The target is a bacterial MaoC family dehydratase.

Target sequence: MAAPDSFEFPIERGKVHEFALAVTDDNPVFHDESSARAKGFASVPAPPTFAMCASFFQPPGSQAIPEGLDMRYVLHGEQEFIYHRPVVAGDRLYGASKAEPSFAKEGRRGGTMTFYPIATEYRDAAGELVLTVRTVTIVTSGTVQE

Starting minibinder: ETWQEKSVDKLKELFKRFKVPVEIELKLFPGQGYSLKIRYLEKSRKKSAMFHKILSGKAKVNNQ

This is the structural model for those sequences.
Amino acid sequence: MAAPDSFEFPIERGKVHEFALAVTDDNPVFHDESSARAKGFASVPAPPTFAMCASFFQPPGSQAIPEGLDMRYVLHGEQEFIYHRPVVAGDRLYGASKAEPSFAKEGRRGGTMTFYPIATEYRDAAGELVLTVRTVTIVTSGTVQE
Amino acid sequence: ETWQEKSVDKLKELFKRFKVPVEIELKLFPGQGYSLKIRYLEKSRKKSAMFHKILSGKAKVNNQ
Repeated sequence: MAAPDSFEFPIERGKVHEFALAVTDDNPVFHDESSARAKGFASVPAPPTFAMCASFFQPPGSQAIPEGLDMRYVLHGEQEFIYHRPVVAGDRLYGASKAEPSFAKEGRRGGTMTFYPIATEYRDAAGELVLTVRTVTIVTSGTVQE
Repeated sequence: ETWQEKSVDKLKELFKRFKVPVEIELKLFPGQGYSLKIRYLEKSRKKSAMFHKILSGKAKVNNQ
């Protein structure tokens, strides 16, 4: 049974194709299974940043930042994708997110920046870790300088 | 050139087109594993929210 915060992320060939078009990547490996199999994949692989699409499957409230913030003060700091193997269409991944402790830094122009790291581990049906996605969101307390 | 390197090159072109300066680090591990890290530079962090919508398929850039 999945944990309460666990969610399913099915990797679908049509979505991979659509995502590759959206990021203007015309490598046949993402669009044609024969081309992917010629490269040794079981099906089309997900592009390195494809896991961003998991946002359509993540449960509400899985974010580590306070609610009700003015989005003008919410920034992306970094994203990290760690693959133990390539993800391919047909994979069915099970994600579980965990907020890491937040921390604050004083900005050079005054104000406070609060960093909210969150890690999502994606496991296959056998429970093997396939992919970890780590993101750091930054919330500022004051006006960003012009 | 590996398929991951080719994909990162395309991603760099996209970041340039939308003027979102980043640091990108691709590491290939022995076997089949690899990692990709994208760090948004301080001046680009405001723009990252709009670009994030493009990467997650929620924006219009490729709807035409």

All structures and binding outcomes here are computed predictions, not measurements.

## Design 1: Y34F, S35H, S44L

On the binder's second strand, Tyr34 packs against target Pro48 and Tyr83, and Ser35 against target Ile82. Loop residue Ser44 has no steady partner. Predicted affinity is essentially unchanged, so the starting design remains the parent sequence. Phe34 keeps tyrosine's contacts, His35 adds a hydrogen bond to target Glu80, and Leu44 grazes target Leu75.

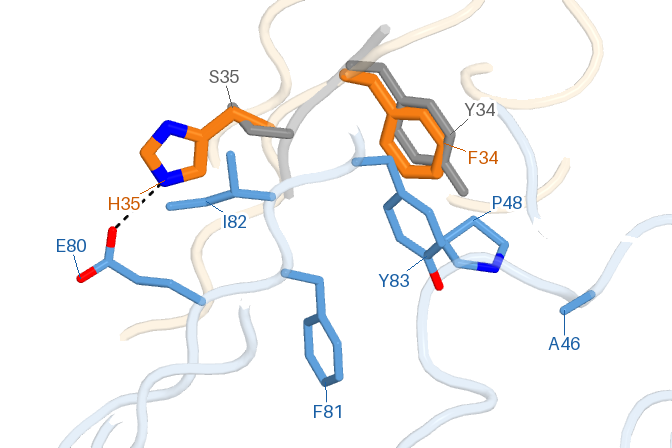
Y34F and S35H near target Pro48, Glu80, Ile82 and Tyr83, with old side chains gray, new ones orange and target residues blue. Each close-up shows one of several predicted models, with close polar atoms joined by dashes; the discussion ignores those that don't recur across predictions.

## Design 2: Y34F, S44L, F51M

Y34F and S44L return alongside a replacement of Phe51, a second-helix residue with no steady target contact. The modelled interaction gets stronger, and this becomes the parent sequence. Phe34 preserves its contacts, Leu44 packs against target Gln145, and Met51 reaches target His76. Flexible methionine may settle here more easily, though the gain cannot be assigned to one replacement.

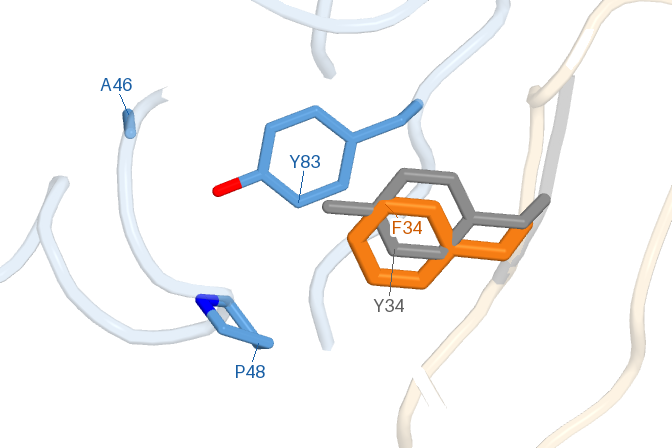
Y34F beside target Ala46, Pro48 and Tyr83.

## Design 3: Q32N, Y40L

At opposite ends of the binder's second strand, Gln32 touches target Pro86, while Tyr40 packs against target Gly77 and pairs with its backbone. This design is predicted to bind more tightly and becomes the parent sequence. Both smaller residues keep those contacts. Binder Lys43 now reaches target Leu75 and Ile138, and binder His52 gains a hydrogen bond to target His76 while leaving target Met52. Less bulk may let these neighbors settle closer.

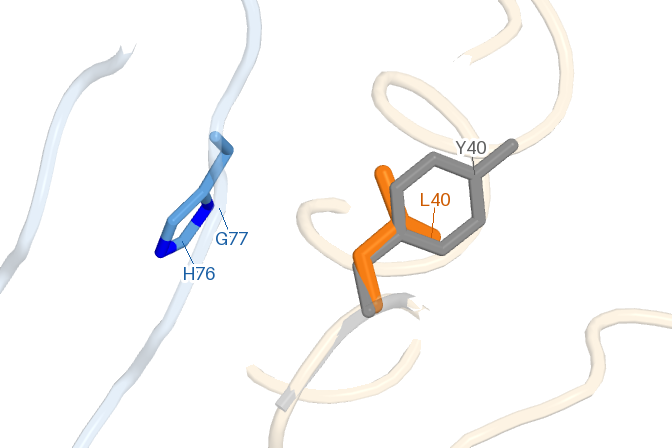
Y40L beside target His76 and Gly77.

## Design 4: F34M, L44I

Binder Phe34 rests against target Pro48 and Tyr83, and binder Leu44 against target Gln145. The replacements are predicted to be harmless but bring no gain, so the parent sequence stays. Met34 keeps the same partners, suggesting that a sizeable nonpolar side chain suffices without a ring. Ile44 also touches target Glu146.

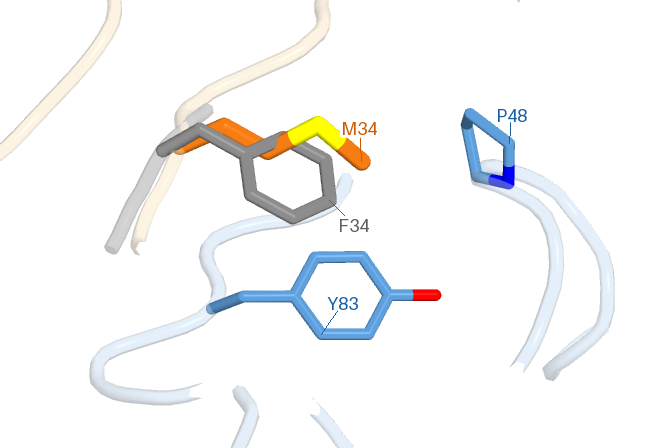
F34M beside target Pro48 and Tyr83.

## Design 5: G31N, S35D, M51F

Binder loop residue Gly31 brushes target Pro86, while Ser35 and Met51 contact target Ile82 and His76, respectively. Predicted affinity holds steady, and nothing is carried forward. Asn31 remains peripheral, and Asp35 is tolerated despite the like charge of nearby target Glu80. Phe51 touches target His76 and Glu78, so methionine appears dispensable in this setting.

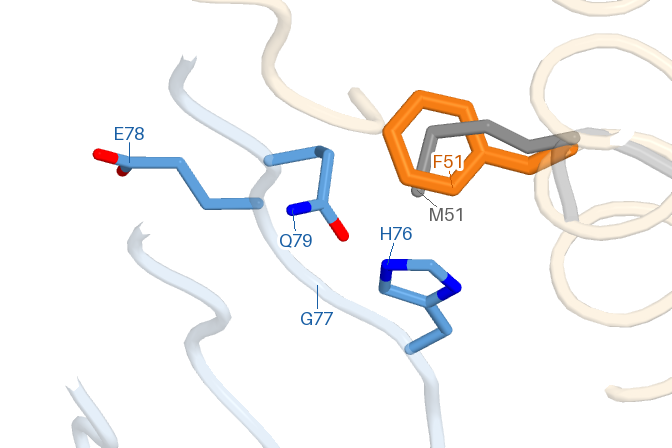
M51F near target His76, Gly77, Glu78 and Gln79.

## Design 6: E1Q, S35H, A49E

Binder Ser35 lies against target Ile82, whereas terminal Glu1 and helical Ala49 lack steady partners. The modelled interaction is about as strong as before, leaving the parent sequence in place. Gln1 and Glu49 stay clear of the target. His35 again hydrogen-bonds to target Glu80, a bond that may merely substitute for one to water.

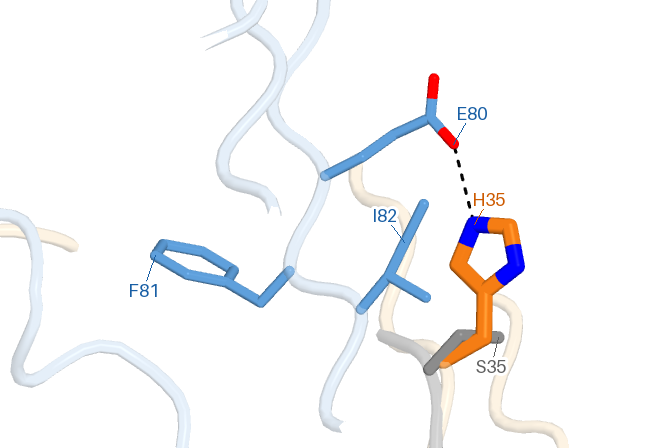
S35H beside target Glu80, Phe81 and Ile82.

## Design 7: L44K, K46N

Binder Leu44 and Lys46, where the loop enters the second helix, touch target Gln145 and Glu146, respectively. Predicted affinity hardly moves, and neither replacement is kept. Both new residues contact target Glu146, but Lys44 forms no salt bridge. The target's chain end seems accommodating about side-chain chemistry here.

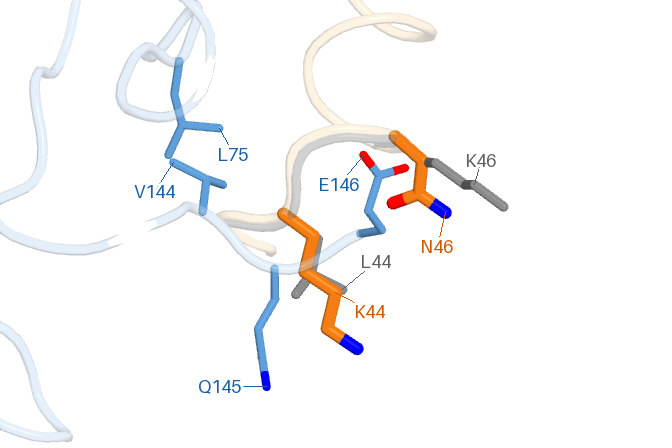
L44K and K46N near target Val144, Gln145 and Glu146.

## Design 8: F34R, L40A

Binder Phe34 packs against target Pro48 and Tyr83, and Leu40 against target Gly77; both also pair with the target's backbone. Predicted affinity falls sharply, and the design is dropped. The binder shifts: Arg34 only skims target Tyr83, and Ala40 pairs with target Gln79 instead. Charge at a nonpolar patch, lost leucine bulk, or both may unseat the strand.

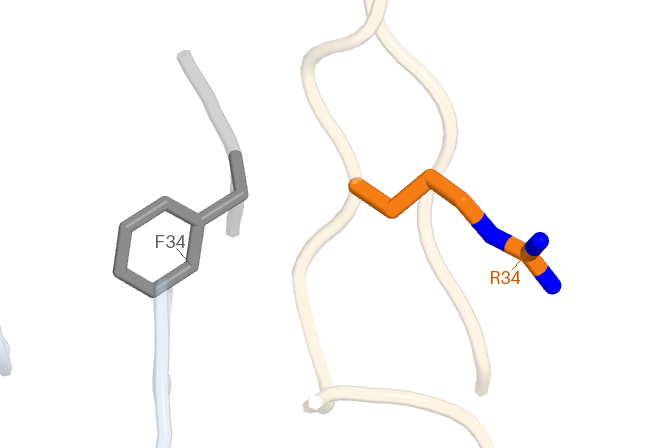
F34R, with the old binder laid onto the new pose.

## Design 9: K10R, F34Y, H52S

Lys10, in the binder's first helix, touches target Asp25 and forms a salt bridge with target Asp26. Binder Phe34 contacts target Pro48 and Tyr83, and binder His52 hydrogen-bonds to target His76. The set is predicted to be neutral and is not adopted. Arg10 trades the salt bridge for hydrogen bonds to target Thr24, Tyr34 keeps its partners, and Ser52 retains a hydrogen bond to His76. Comparable polar contacts probably compensate for those lost.

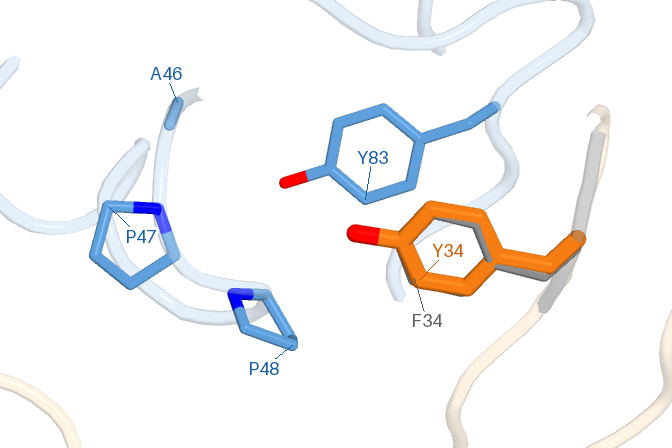
F34Y beside target Pro48 and Tyr83.

## Design 10: I38A, R39N, S48L

Binder Ile38 pairs with the backbone of target Gln79, and Arg39 brushes target Gly77 and Glu78. In the binder's second helix, Ser48 touches target Leu75 and hydrogen-bonds to the backbone of target His76. This design is predicted to bind much more weakly and is discarded. Ala38 stays paired and Asn39 grazes Glu78, but the pose shifts. Leu48 moves to target Phe19 and Met52, and binder Leu40 loses target Gly77. Leucine cannot make serine's side-chain hydrogen bond, which may contribute, as may lost bulk at position 38.

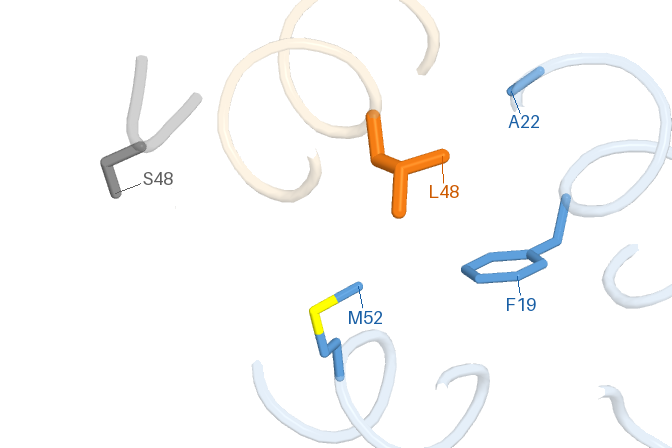
S48L near target Phe19, Ala22 and Met52, with the old binder laid onto the new pose.

## Design 11: G33A, L44M

Binder strand residue Gly33 lightly touches target Tyr83, His84 and Arg85, while Leu44 meets target Gln145. No clear change in affinity is predicted, so the parent sequence stands. Ala33 packs against target His84, and Met44 adds target Glu146. These peripheral contacts apparently contribute little.

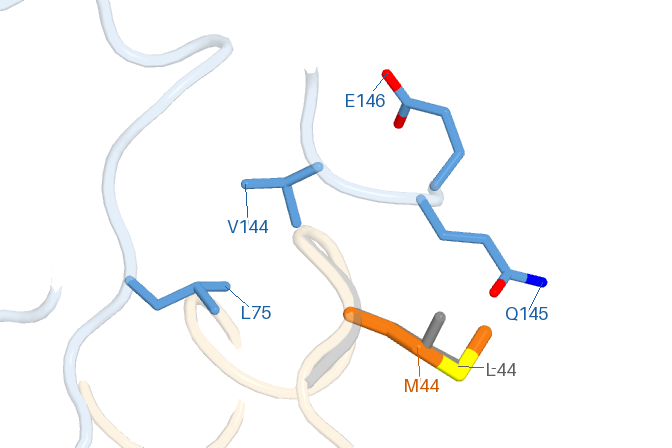
L44M near target Val144, Gln145 and Glu146.

## Design 12: L36R, R45F

Mid-strand, binder Leu36 pairs with the backbone of target Phe81. Arg45, in the binder's second helix, packs against target Val144, bonds to the backbone of target Gln145 and forms a salt bridge with target Glu146. The modelled interaction gets far weaker, and both replacements are rejected. No reliable pose emerges, so the new contacts are unknown. Phenylalanine cannot supply the salt bridge, and Arg36 may put charge into a nonpolar environment.

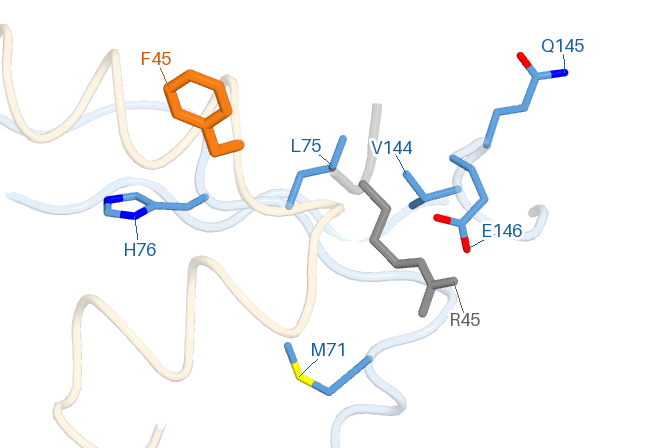
R45F near target Val144, Gln145 and Glu146, with the variant laid onto the earlier pose.

## Design 13: K10R, S35N, S56F

Binder Lys10 contacts target Asp25 and Asp26, Ser35 touches target Ile82, and second-helix Ser56 skims target Phe19 and Met52. Together the replacements are predicted to be very harmful, and none is retained. Arg10 keeps the salt bridge, Asn35 hydrogen-bonds to target Glu80, and Phe56 packs against target Met52. Binder Leu44 and Arg45 lose packing at the target's tail. Since positions 10 and 35 tolerated earlier changes, crowding by Phe56 is a plausible but unproven cause.

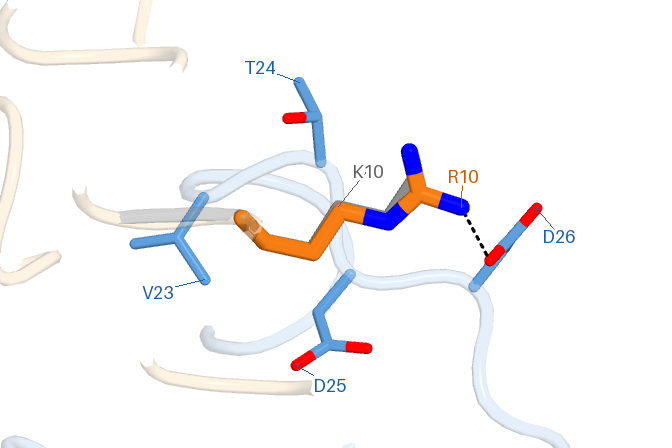
K10R near target Thr24, Asp25 and Asp26.

## Design 14: L14A, F29I

Leu14, in the binder's first helix, packs against target Val23, and first-strand Phe29 grazes target Ile82 and Tyr83. Predicted affinity stays level, and the parent sequence is unchanged. Neither new residue holds a steady contact, suggesting that the old contacts were minor.

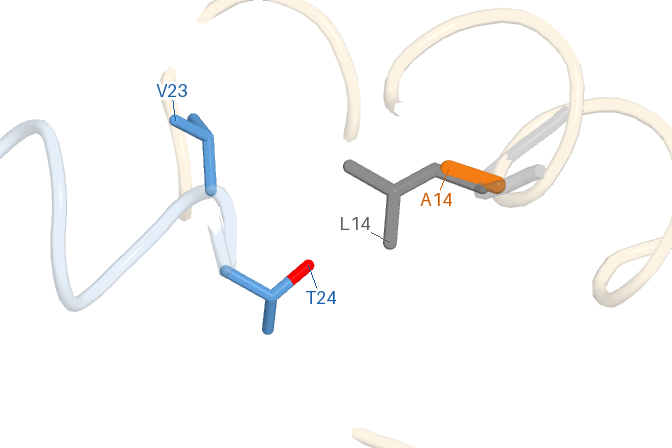
L14A near target Val23 and Thr24.

## Design 15: I38H, L44F

Binder Ile38 pairs with the backbone of target Gln79, and Leu44 rests on target Gln145. Predicted affinity drops steeply, so the design is set aside. His38 adds packing and a hydrogen bond to Gln79, but Phe44 has no steady partner, and binder Leu40 and Lys43 lose packing contacts. A polar ring may fit poorly in place of strand-favoring isoleucine, although Phe44 could share responsibility.

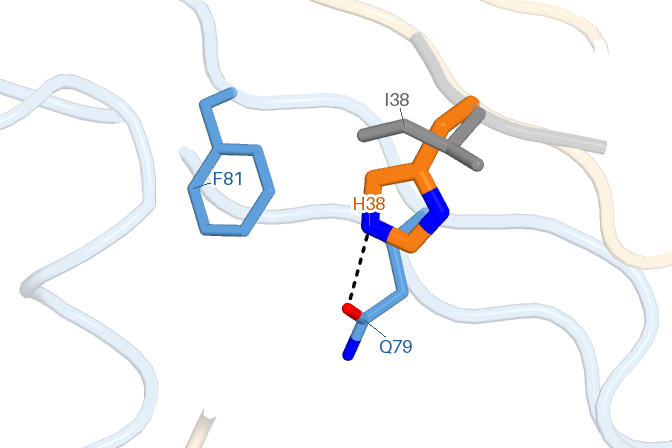
I38H beside target Gln79 and Phe81.

## Design 16: K6N, K37A, R39E

Lys6, in the binder's first helix, brushes target Asn27. On the binder's second strand, Lys37 lies against target Glu78 and Glu80, and Arg39 skims target Gly77 and Glu78. Much weaker binding is predicted, and the parent sequence is kept. No dependable pose is found. Removing positive charges and adding a negative one beside the target's glutamates probably creates repulsion.

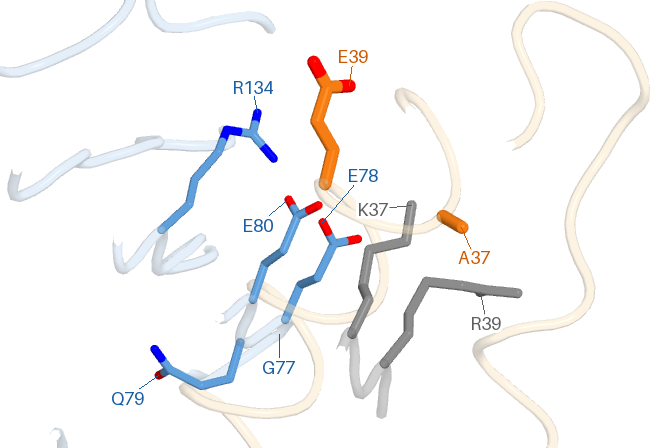
K37A and R39E near target Glu78 and Glu80, with the variant laid onto the earlier pose.

## What the predictions favor

Design 3 is the best overall. It carries Q32N, Y34F, Y40L, S44L and F51M, and is predicted to bind far more tightly than the starting minibinder.

Final sequence: ETWQEKSVDKLKELFKRFKVPVEIELKLFPGNGFSLKIRLLEKLRKKSAMMHKILSGKAKVNNQ

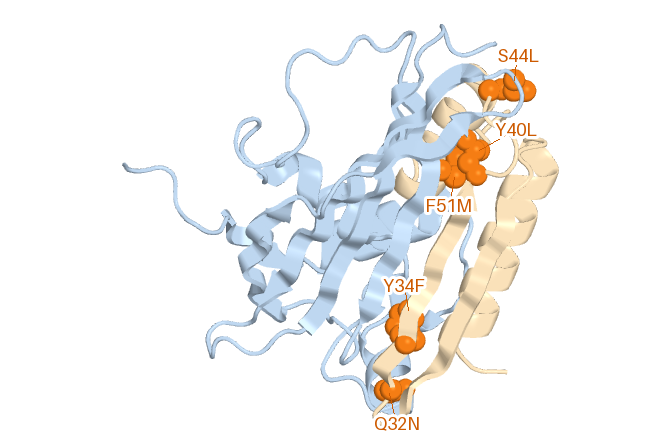
The final complex, with the target pale blue, the binder pale orange and changed side chains as orange spheres.

The predictions favor a binder strand whose positions 34, 36, 38 and 40 pair with target Tyr83, Phe81, Gln79 and Gly77. Binder position 34 accepts Phe, Tyr or Met against target Pro48, and the best design has branched nonpolar residues at the other three. Positive residues at binder positions 37 and 39 suit the target's acidic Glu78 and Glu80.

Beyond the strand, the best model places binder Trp3 against target Phe30, Phe41 and Pro45, binder Arg45 in a salt bridge with target Glu146, and small, polar binder Ser48 at the backbone of target His76. Binder positions 14, 35, 44 and 51 appear more permissive.

The models disfavor designs with charged, polar or very small residues at the strand's nonpolar positions, lost positive charge near the target's glutamates, or bulk at binder positions 48 and 56. Each warning comes from combined replacements, so the individual causes remain inferences.